The target was a Bacteroidota protein containing a regulator of ribonuclease activity B domain, modelled with this sequence: MQTDLTQLKSIFIKMNEDGFDTKSSLKWSFYFIDTRKDKLELLFRELKDYNYVIEKFDFNKDDEWVLQVSKIDSLTPEKLHKRNIAFNELADFYDAKLYDGWDVEKL

The starting binder was a 119-residue nanobody (VHH): QVQLQESGGGLVQAGGSLRLSCAASGYDFSSWVNAWYRQAPGKEREFVAAIDSNGATAYADSVKGRFTISRDNAKNTVYLQMNSLKPEDTAVYYCAARDIAVLRGEDYWGQGTQVTVSS

Structure prediction before any mutation:
């Protein structure tokens, strides 16, 4: 996933305009994709130690596994930028096809 | 200091077997994830297998069923048992380690060991 701190700052401004309180605790989701389940299982076992939970772990119609993990967190653009970098590195180590990005929802 | 040293590479005939070892020092072996990668001349480095501290494993499609990663915590050593070897398995094999104690941990690499599979 490509990540840019300036872009993230703009996204957070828009999120606040759209009614998200980005200073509060929100449910943040992160998505990993690979054709193999076992690579994503190892990846999740690392994230489990950081209090991430599986939201969804399904095989899709494009013959890919999609791992959605979540954490209740209070993120800033700077923290999310570092998280995106770390998740790109995490995907690379376990040879996952892609760290596909993030979304957020209100509690 | 984290150090990884591969051994066990060599020349083997197609259909044969070889066992690679990776001796690890400078970290708590029982809490880290280990992996094998390989790189053939003129190609990008590719994933082979990984094993976590609890013994859970993952494999590249090209090696699953033929290669087995394992670890011996008492010897601080990771192994790659390679069976039914093919000329396509010819590469320099690298041992890697990842510290899972921090979310953005450092990856460490050995120097590599040559495996050559003759037809």
């Amino acid at each position: 996933m490509q990540t840019d701190l300036t872009q993230l700052k703009s996204i957070f401004i828009k999120m606040n305009e759209d009614g998200f309180d980005t200073k509060s605790s929100l449910k943040w989701s992160f998505y990993f994709i690979d054709t193999r389940k076992d690579k994503l299982e190892l990846l999740f076992r690392e994230l489990k130690d950081y209090n991430y939970v599986i939201e969804k772990f399904d095989f899709n119609k494009d013959d890919e596994w999609v791992l959605q993990v979540s954490k209740i967190d209070s993120l800033t653009p700077e923290k999310l930028h570092k998280r995106n970098i770390a998740f790109n590195e995490l995907a690379d180590f376990y040879d996952a096809k892609l760290y596909d990005g993030w979304d957020v929802e209100k509690l | 200091q984290v150090q990884l040293q591969e051994s066990g590479g060599g020349l083997v005939q197609a259909g044969g077997s070889l066992r690679l070892s990776c001796a690890a020092s400078g970290y708590d072996f029982s809490s880290w994830v280990n992996a094998w990668y390989r790189q053939a001349p003129g190609k990008e480095r590719e994933f082979v297998a990984a094993i976590d501290s609890n013994g859970a494993t993952a494999y590249a499609d090209s090696v699953k069923g033929r290669f087995t990663i394992s670890r011996d915590n008492a010897k601080n050593t990771v192994y790659l048992q390679m069976n039914s070897l093919k000329p396509e398995d010819t590469a320099v094999y690298y041992c890697a380690a990842r510290d899972i104690a921090v979310l953005r941990g450092e990856d460490y690499w050995g120097q590599g060991t040559q495996v050559t599979v003759s037809s």

Residues are numbered sequentially along each chain, not by an antibody scheme. The site was mostly helical and spanned two stretches of the target. One carried the charged R36, D38, K39, R45 and E46 alongside L42 and Y50. The other presented the largely hydrophobic A86, F87, L90, F93 and Y94 among the acidic E89, D92 and D95. The nanobody met this surface with its three CDR loops and part of its framework. All structures and effects described here came from computation rather than experiment.

Each step made one substitution in the best binder so far, termed the reference.

## Step 1: D107I

Binder D107, in CDR3, lay against target F93. With D107I, the predicted association was favored over that of the starting design, and the variant became the reference. I107 kept the F93 contact, while binder R98 lost its contact with target L90. An aliphatic side chain probably suited the aromatic ring better than a carboxylate, which is costly to shield from water.

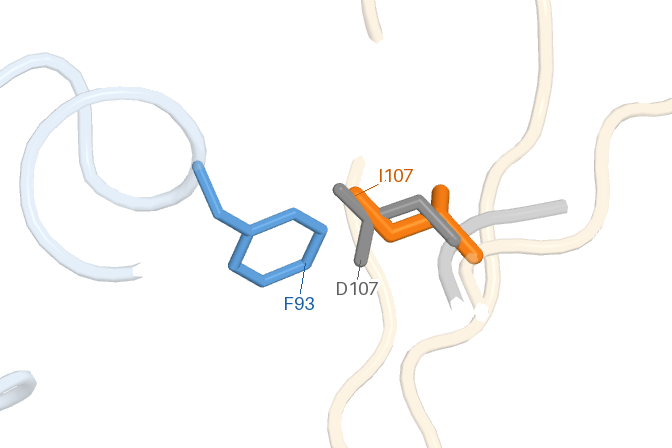
D107I beside target F93, with the old side chain in gray, the new one in orange and the target residue in blue. Here and below, any dashes link polar atoms that lie close in one sampled model; only those that persist from model to model count as bonds in the text.

## Step 2: R104E

Binder R104, in CDR3, touched target A86 and formed a salt bridge with target E89. Incorporating R104E was predicted to reduce affinity, and the reference was kept. E104 still reached A86, but the salt bridge was gone, as were some distant contacts with target R36 and D38. The charge reversal likely turned attraction to E89 into repulsion.

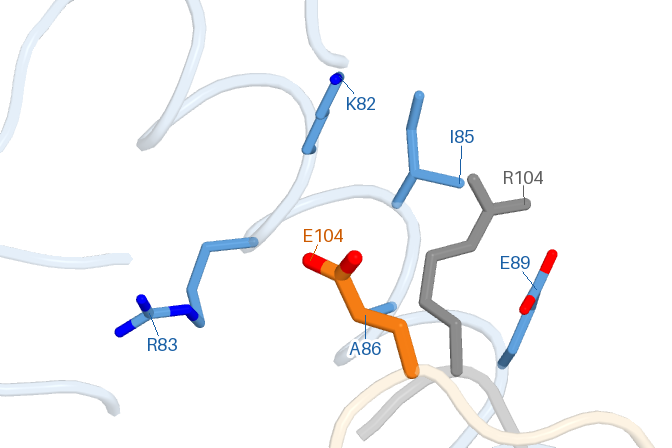
R104E with target K82, R83, I85, A86 and E89.

## Step 3: A58V

Binder A58, in CDR2, nestled against target D38, K39 and L42. Compared with the reference, the A58V binder showed a loss of predicted affinity and was set aside. Valine touched the same residues, but the backbone hydrogen bond of binder Y59 moved from target D38 to R36, and binder D61 and K64 no longer rested against R36. The branched side chain may have displaced this closely fitted edge of the interface.

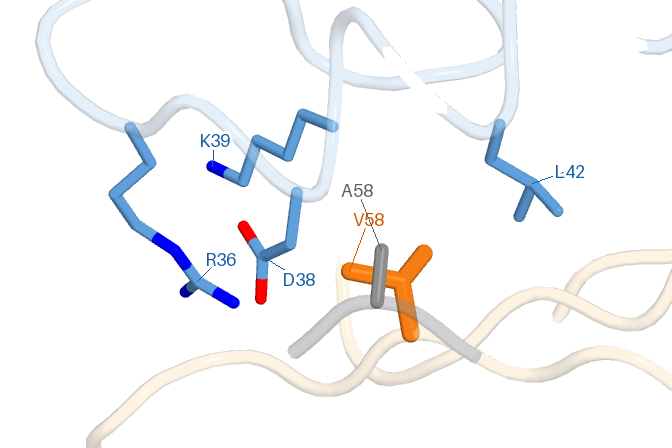
A58V with target R36, D38, K39 and L42.

## Step 4: A101D

Binder A101, in CDR3, made a backbone hydrogen bond to target Y50. With A101D, the modelled association was strongly disfavored, and alanine was retained. D101 preserved that bond, but the backbone bonds from binder V102 to target Y50 and from binder Y59 to target D38 were lost. A carboxylate here may have disturbed how the loop lay against Y50.

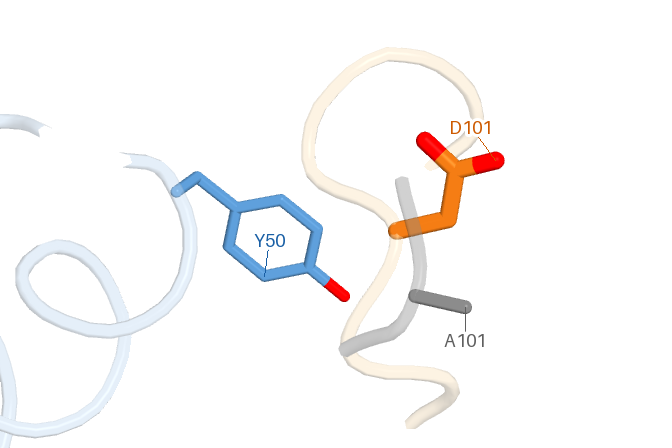
A101D near target Y50, with the old binder superimposed on the new pose.

## Step 5: D52Y

Binder D52, in CDR2, contacted target L42 and formed a salt bridge with target R45. D52Y was predicted to reduce affinity sharply and was not adopted. The variant could not be placed reliably on the target, so its contacts were unknown. Tyrosine removed the negative charge and added bulk, and either change could have been responsible.

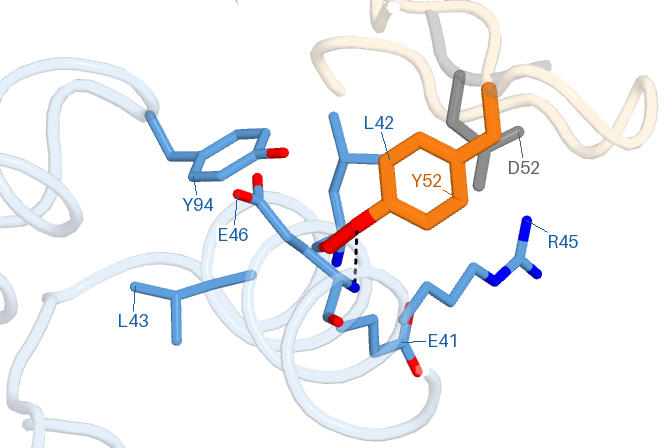
D52Y with target E41, L42, L43, R45, E46 and Y94.

## Step 6: D52W

D52W replaced the same binder aspartate, the partner of target L42 and R45. Relative to the reference, the variant showed a large loss of computed affinity and was discarded. Again, no dependable binding geometry emerged. The two aromatic substitutions suggested a need for a small acidic residue opposite R45, although they did not separate size from charge.

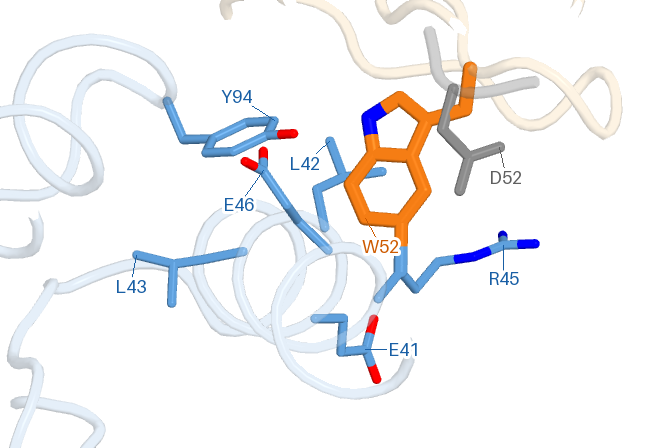
D52W with target E41, L42, L43, R45, E46 and Y94.

## Step 7: I51L

Binder I51, in CDR2, only grazed target L42. For the I51L binder, the predicted association was strongly disfavored, and the reference stood. Leucine made no persistent target contact, and binder Y59 lost its backbone hydrogen bond to target D38. So large an effect from an isomeric side chain hinted that I51 supported the shape of CDR2 from within the nanobody.

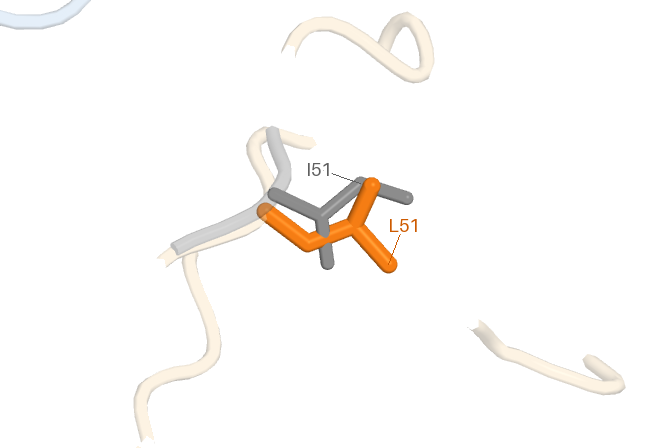
I51L, with no target residue close enough to be drawn.

## Step 8: A56L

Binder A56, in CDR2, rested against target R45. Incorporating A56L left the predicted affinity essentially unaltered, and the substitution was not carried forward. Leucine reached target E41 and L42 as well as R45. Any benefit of the added packing may have been offset by placing a hydrophobic group between charged residues.

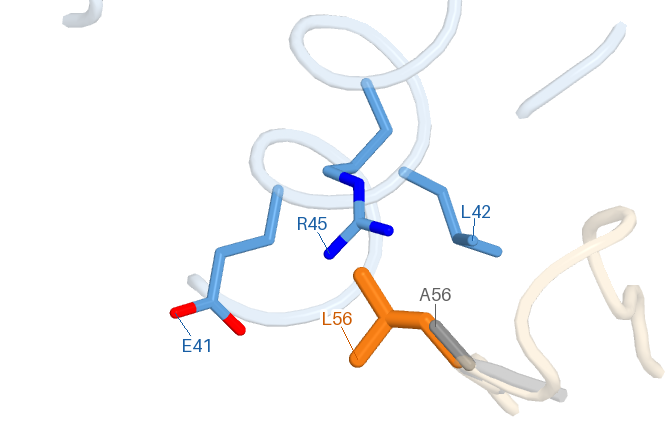
A56L with target E41, L42 and R45.

## Step 9: A101Y

A101Y placed an aromatic ring on the binder residue whose backbone bonded to target Y50. Compared with the reference, the variant showed a loss of modelled affinity and was dropped. The backbone bond remained and the ring gained no contact, so the contacts did not explain the loss. Together with A101D, the result suggested that the loop preferred a small side chain here.

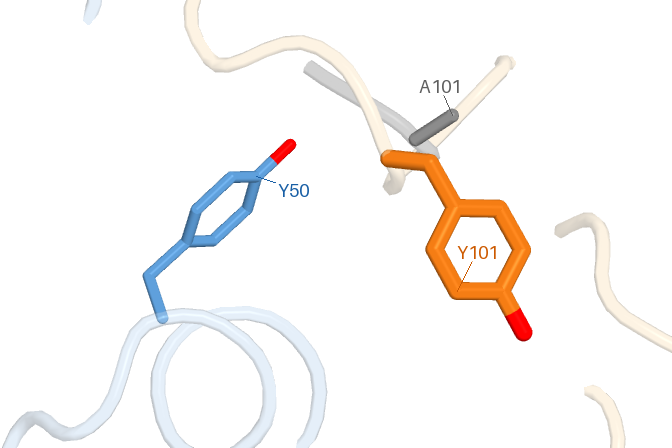
A101Y beside target Y50.

## Step 10: I100T

Binder I100, in CDR3, lay against target E46 and made a backbone hydrogen bond to target Y50. With I100T, the computed association was favored, and the binder carrying D107I and I100T became the reference. Threonine kept both interactions and added none. A smaller, polar side chain was plausibly a better neighbor for the E46 carboxylate.

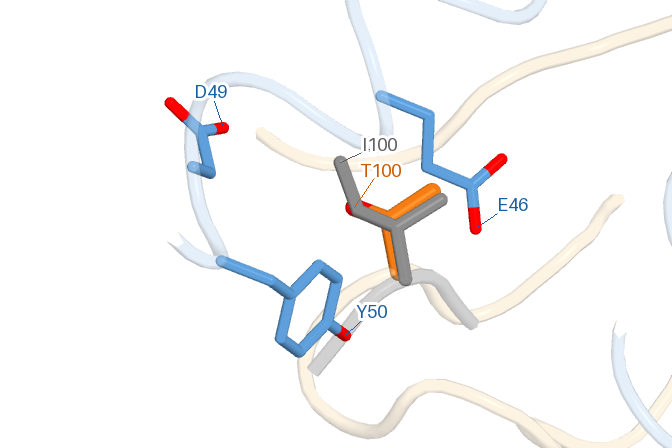
I100T with target E46, D49 and Y50.

## Step 11: V33A

Binder V33, in CDR1, sat against target F93 and Y94. V33A was predicted to reduce affinity, so valine stayed. Alanine still touched both rings, but binder Y59, L103 and R104 lost their respective interactions with target D38, A86 and E89. The shorter side chain probably filled the aromatic patch less well and let the binder shift.

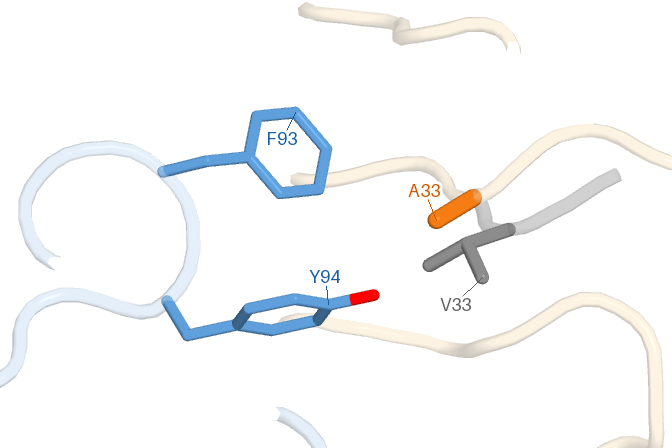
V33A with target F93 and Y94.

## Step 12: I51Y

I51Y replaced the binder isoleucine that lay at the fringe of target L42. The variant showed a large loss of predicted affinity relative to the reference and was not kept. Tyrosine formed no lasting target contact, and the interface offered little explanation. As with leucine, altered packing beneath CDR2 was a possible cause.

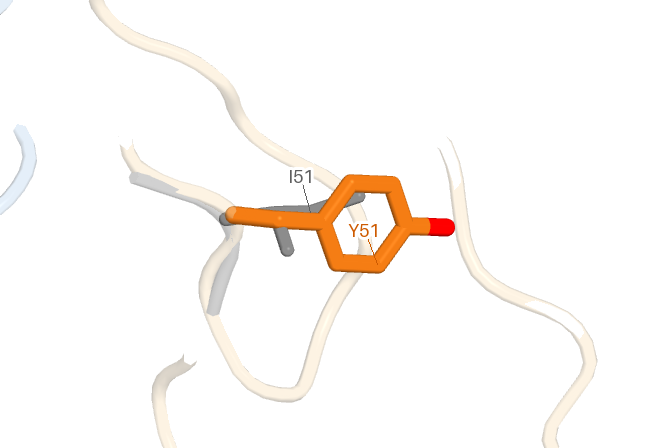
I51Y, with no target residue near enough to be shown.

## Step 13: A101D

A101D was now applied to the reference containing T100, where the backbone of binder A101 still bonded to target Y50. The modelled association was strongly disfavored, and the reference was unchanged. D101 kept its bond, but binder V102 and L103 lost theirs to Y50, as did binder Y59 to target D38. Binder V102 instead leaned on target L47 and Y50, and binder R98 regained target L90. Aspartate again appeared to rearrange the loop, and the new packing did not seem to compensate.

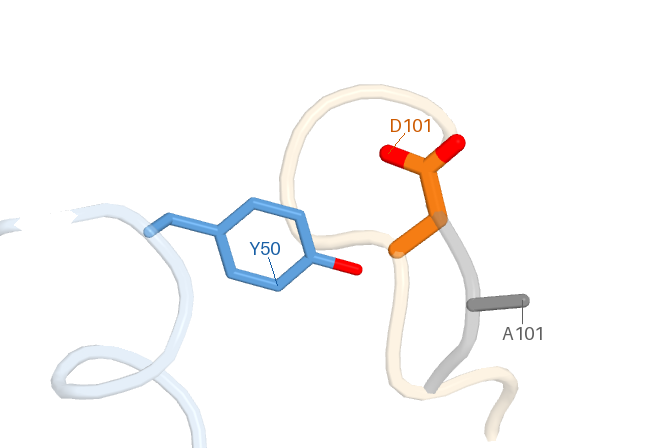
A101D beside target Y50.

## Step 14: R98Y

Binder R98, in CDR3, contacted target E46 and F93 and formed a salt bridge with E46. Incorporating R98Y was predicted to reduce affinity greatly, and arginine was retained. The modelled complex was too uncertain for contacts to be assigned. Tyrosine could in principle pack against F93, but it lacked the positive charge that probably anchored the loop to E46.

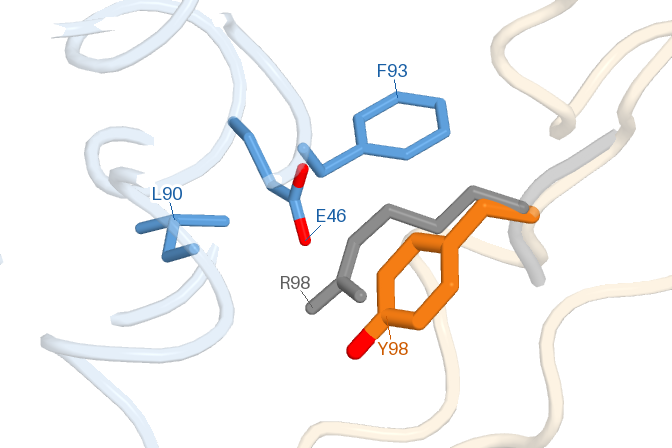
R98Y with target E46, L90 and F93, the variant superimposed on the earlier design's pose.

## Step 15: T100W

Binder T100 touched target E46 and bonded through its backbone to target Y50. Compared with the reference, the T100W binder showed a large loss of computed affinity and was set aside. Tryptophan preserved both interactions and also reached target R45. As threonine had also outperformed isoleucine, hydrophobic bulk seemed poorly suited to this charged surface.

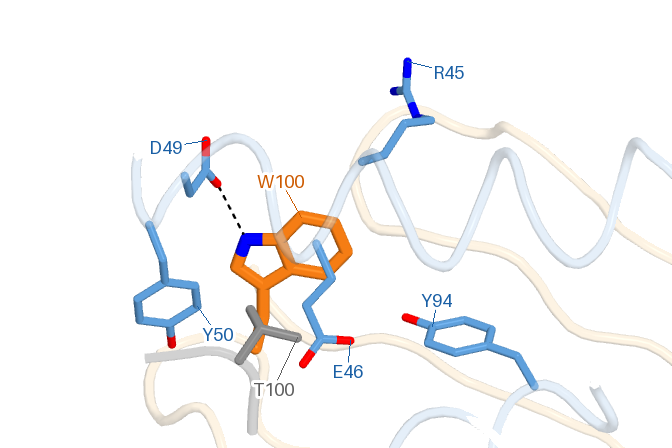
T100W with target R45, E46, D49, Y50 and Y94.

## Step 16: N34M

Binder N34, in CDR1, had no consistent contact with the target. With N34M, the predicted association was favored, and the variant became the reference. Methionine did not engage the target either, and binder A101 and L103 lost their backbone hydrogen bonds to target Y50. The contacts did not account for the gain, which may have reflected better packing within the nanobody.

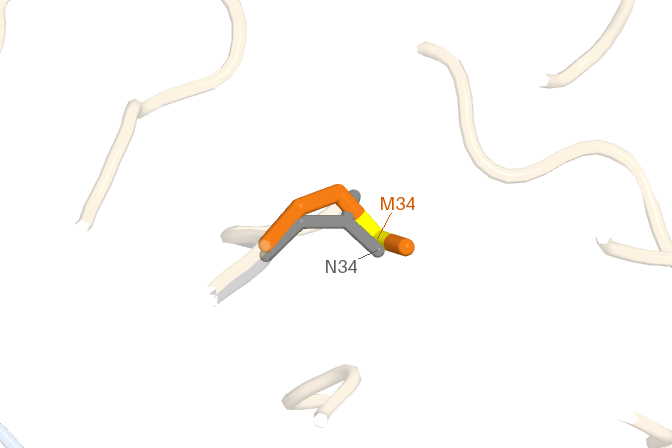
N34M, with no target residue close enough to be drawn.

## Final design and preferences of the site

The best design carried N34M, I100T and D107I: QVQLQESGGGLVQAGGSLRLSCAASGYDFSSWVMAWYRQAPGKEREFVAAIDSNGATAYADSVKGRFTISRDNAKNTVYLQMNSLKPEDTAVYYCAARDTAVLRGEIYWGQGTQVTVSS

Its interface was modelled with confidence, and its predicted binding was far better than that of the starting nanobody.

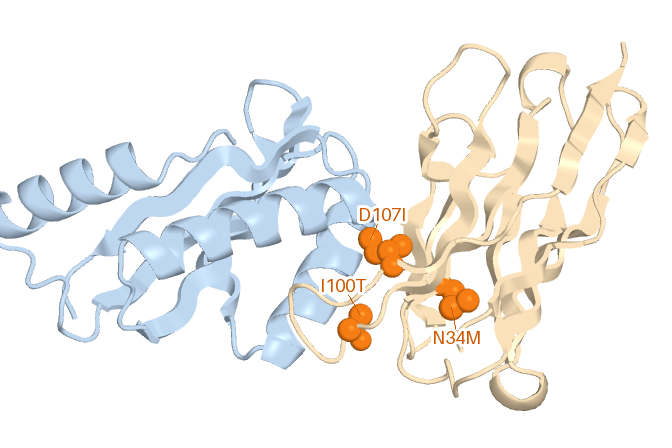
The whole final complex, with the target in pale blue, the binder in pale orange and the side chains that differ from the start as orange spheres.

The predictions favored hydrophobic cover for the target's aromatic residues. Binder V33, A35 and I107 lay against target F93, V33 also met Y94, and binder L103 covered target Y50, A86 and F87. Around this patch they favored complementary charges, pairing binder D52, R98 and R104 with target R45, E46 and E89, respectively. Backbone hydrogen bonds tied binder T100 and V102 to target Y50 and binder Y59 to target D38. Framework residues Y37, F47, D61 and K64 also contacted the target but were never varied.

Among the binder residues tried, the predictions preferred a small polar side chain at 100 and alanine at 58 and 101, while position 56 accepted leucine without benefit. They also preferred M34 and I51, despite little or no target contact. They disfavored aromatic substitutions at 51, 52, 98, 100 and 101, acidic residues at 101, 104 and 107, and shortening V33 to alanine. Overall, they favored matching the local size and polarity over simply reaching more of the target.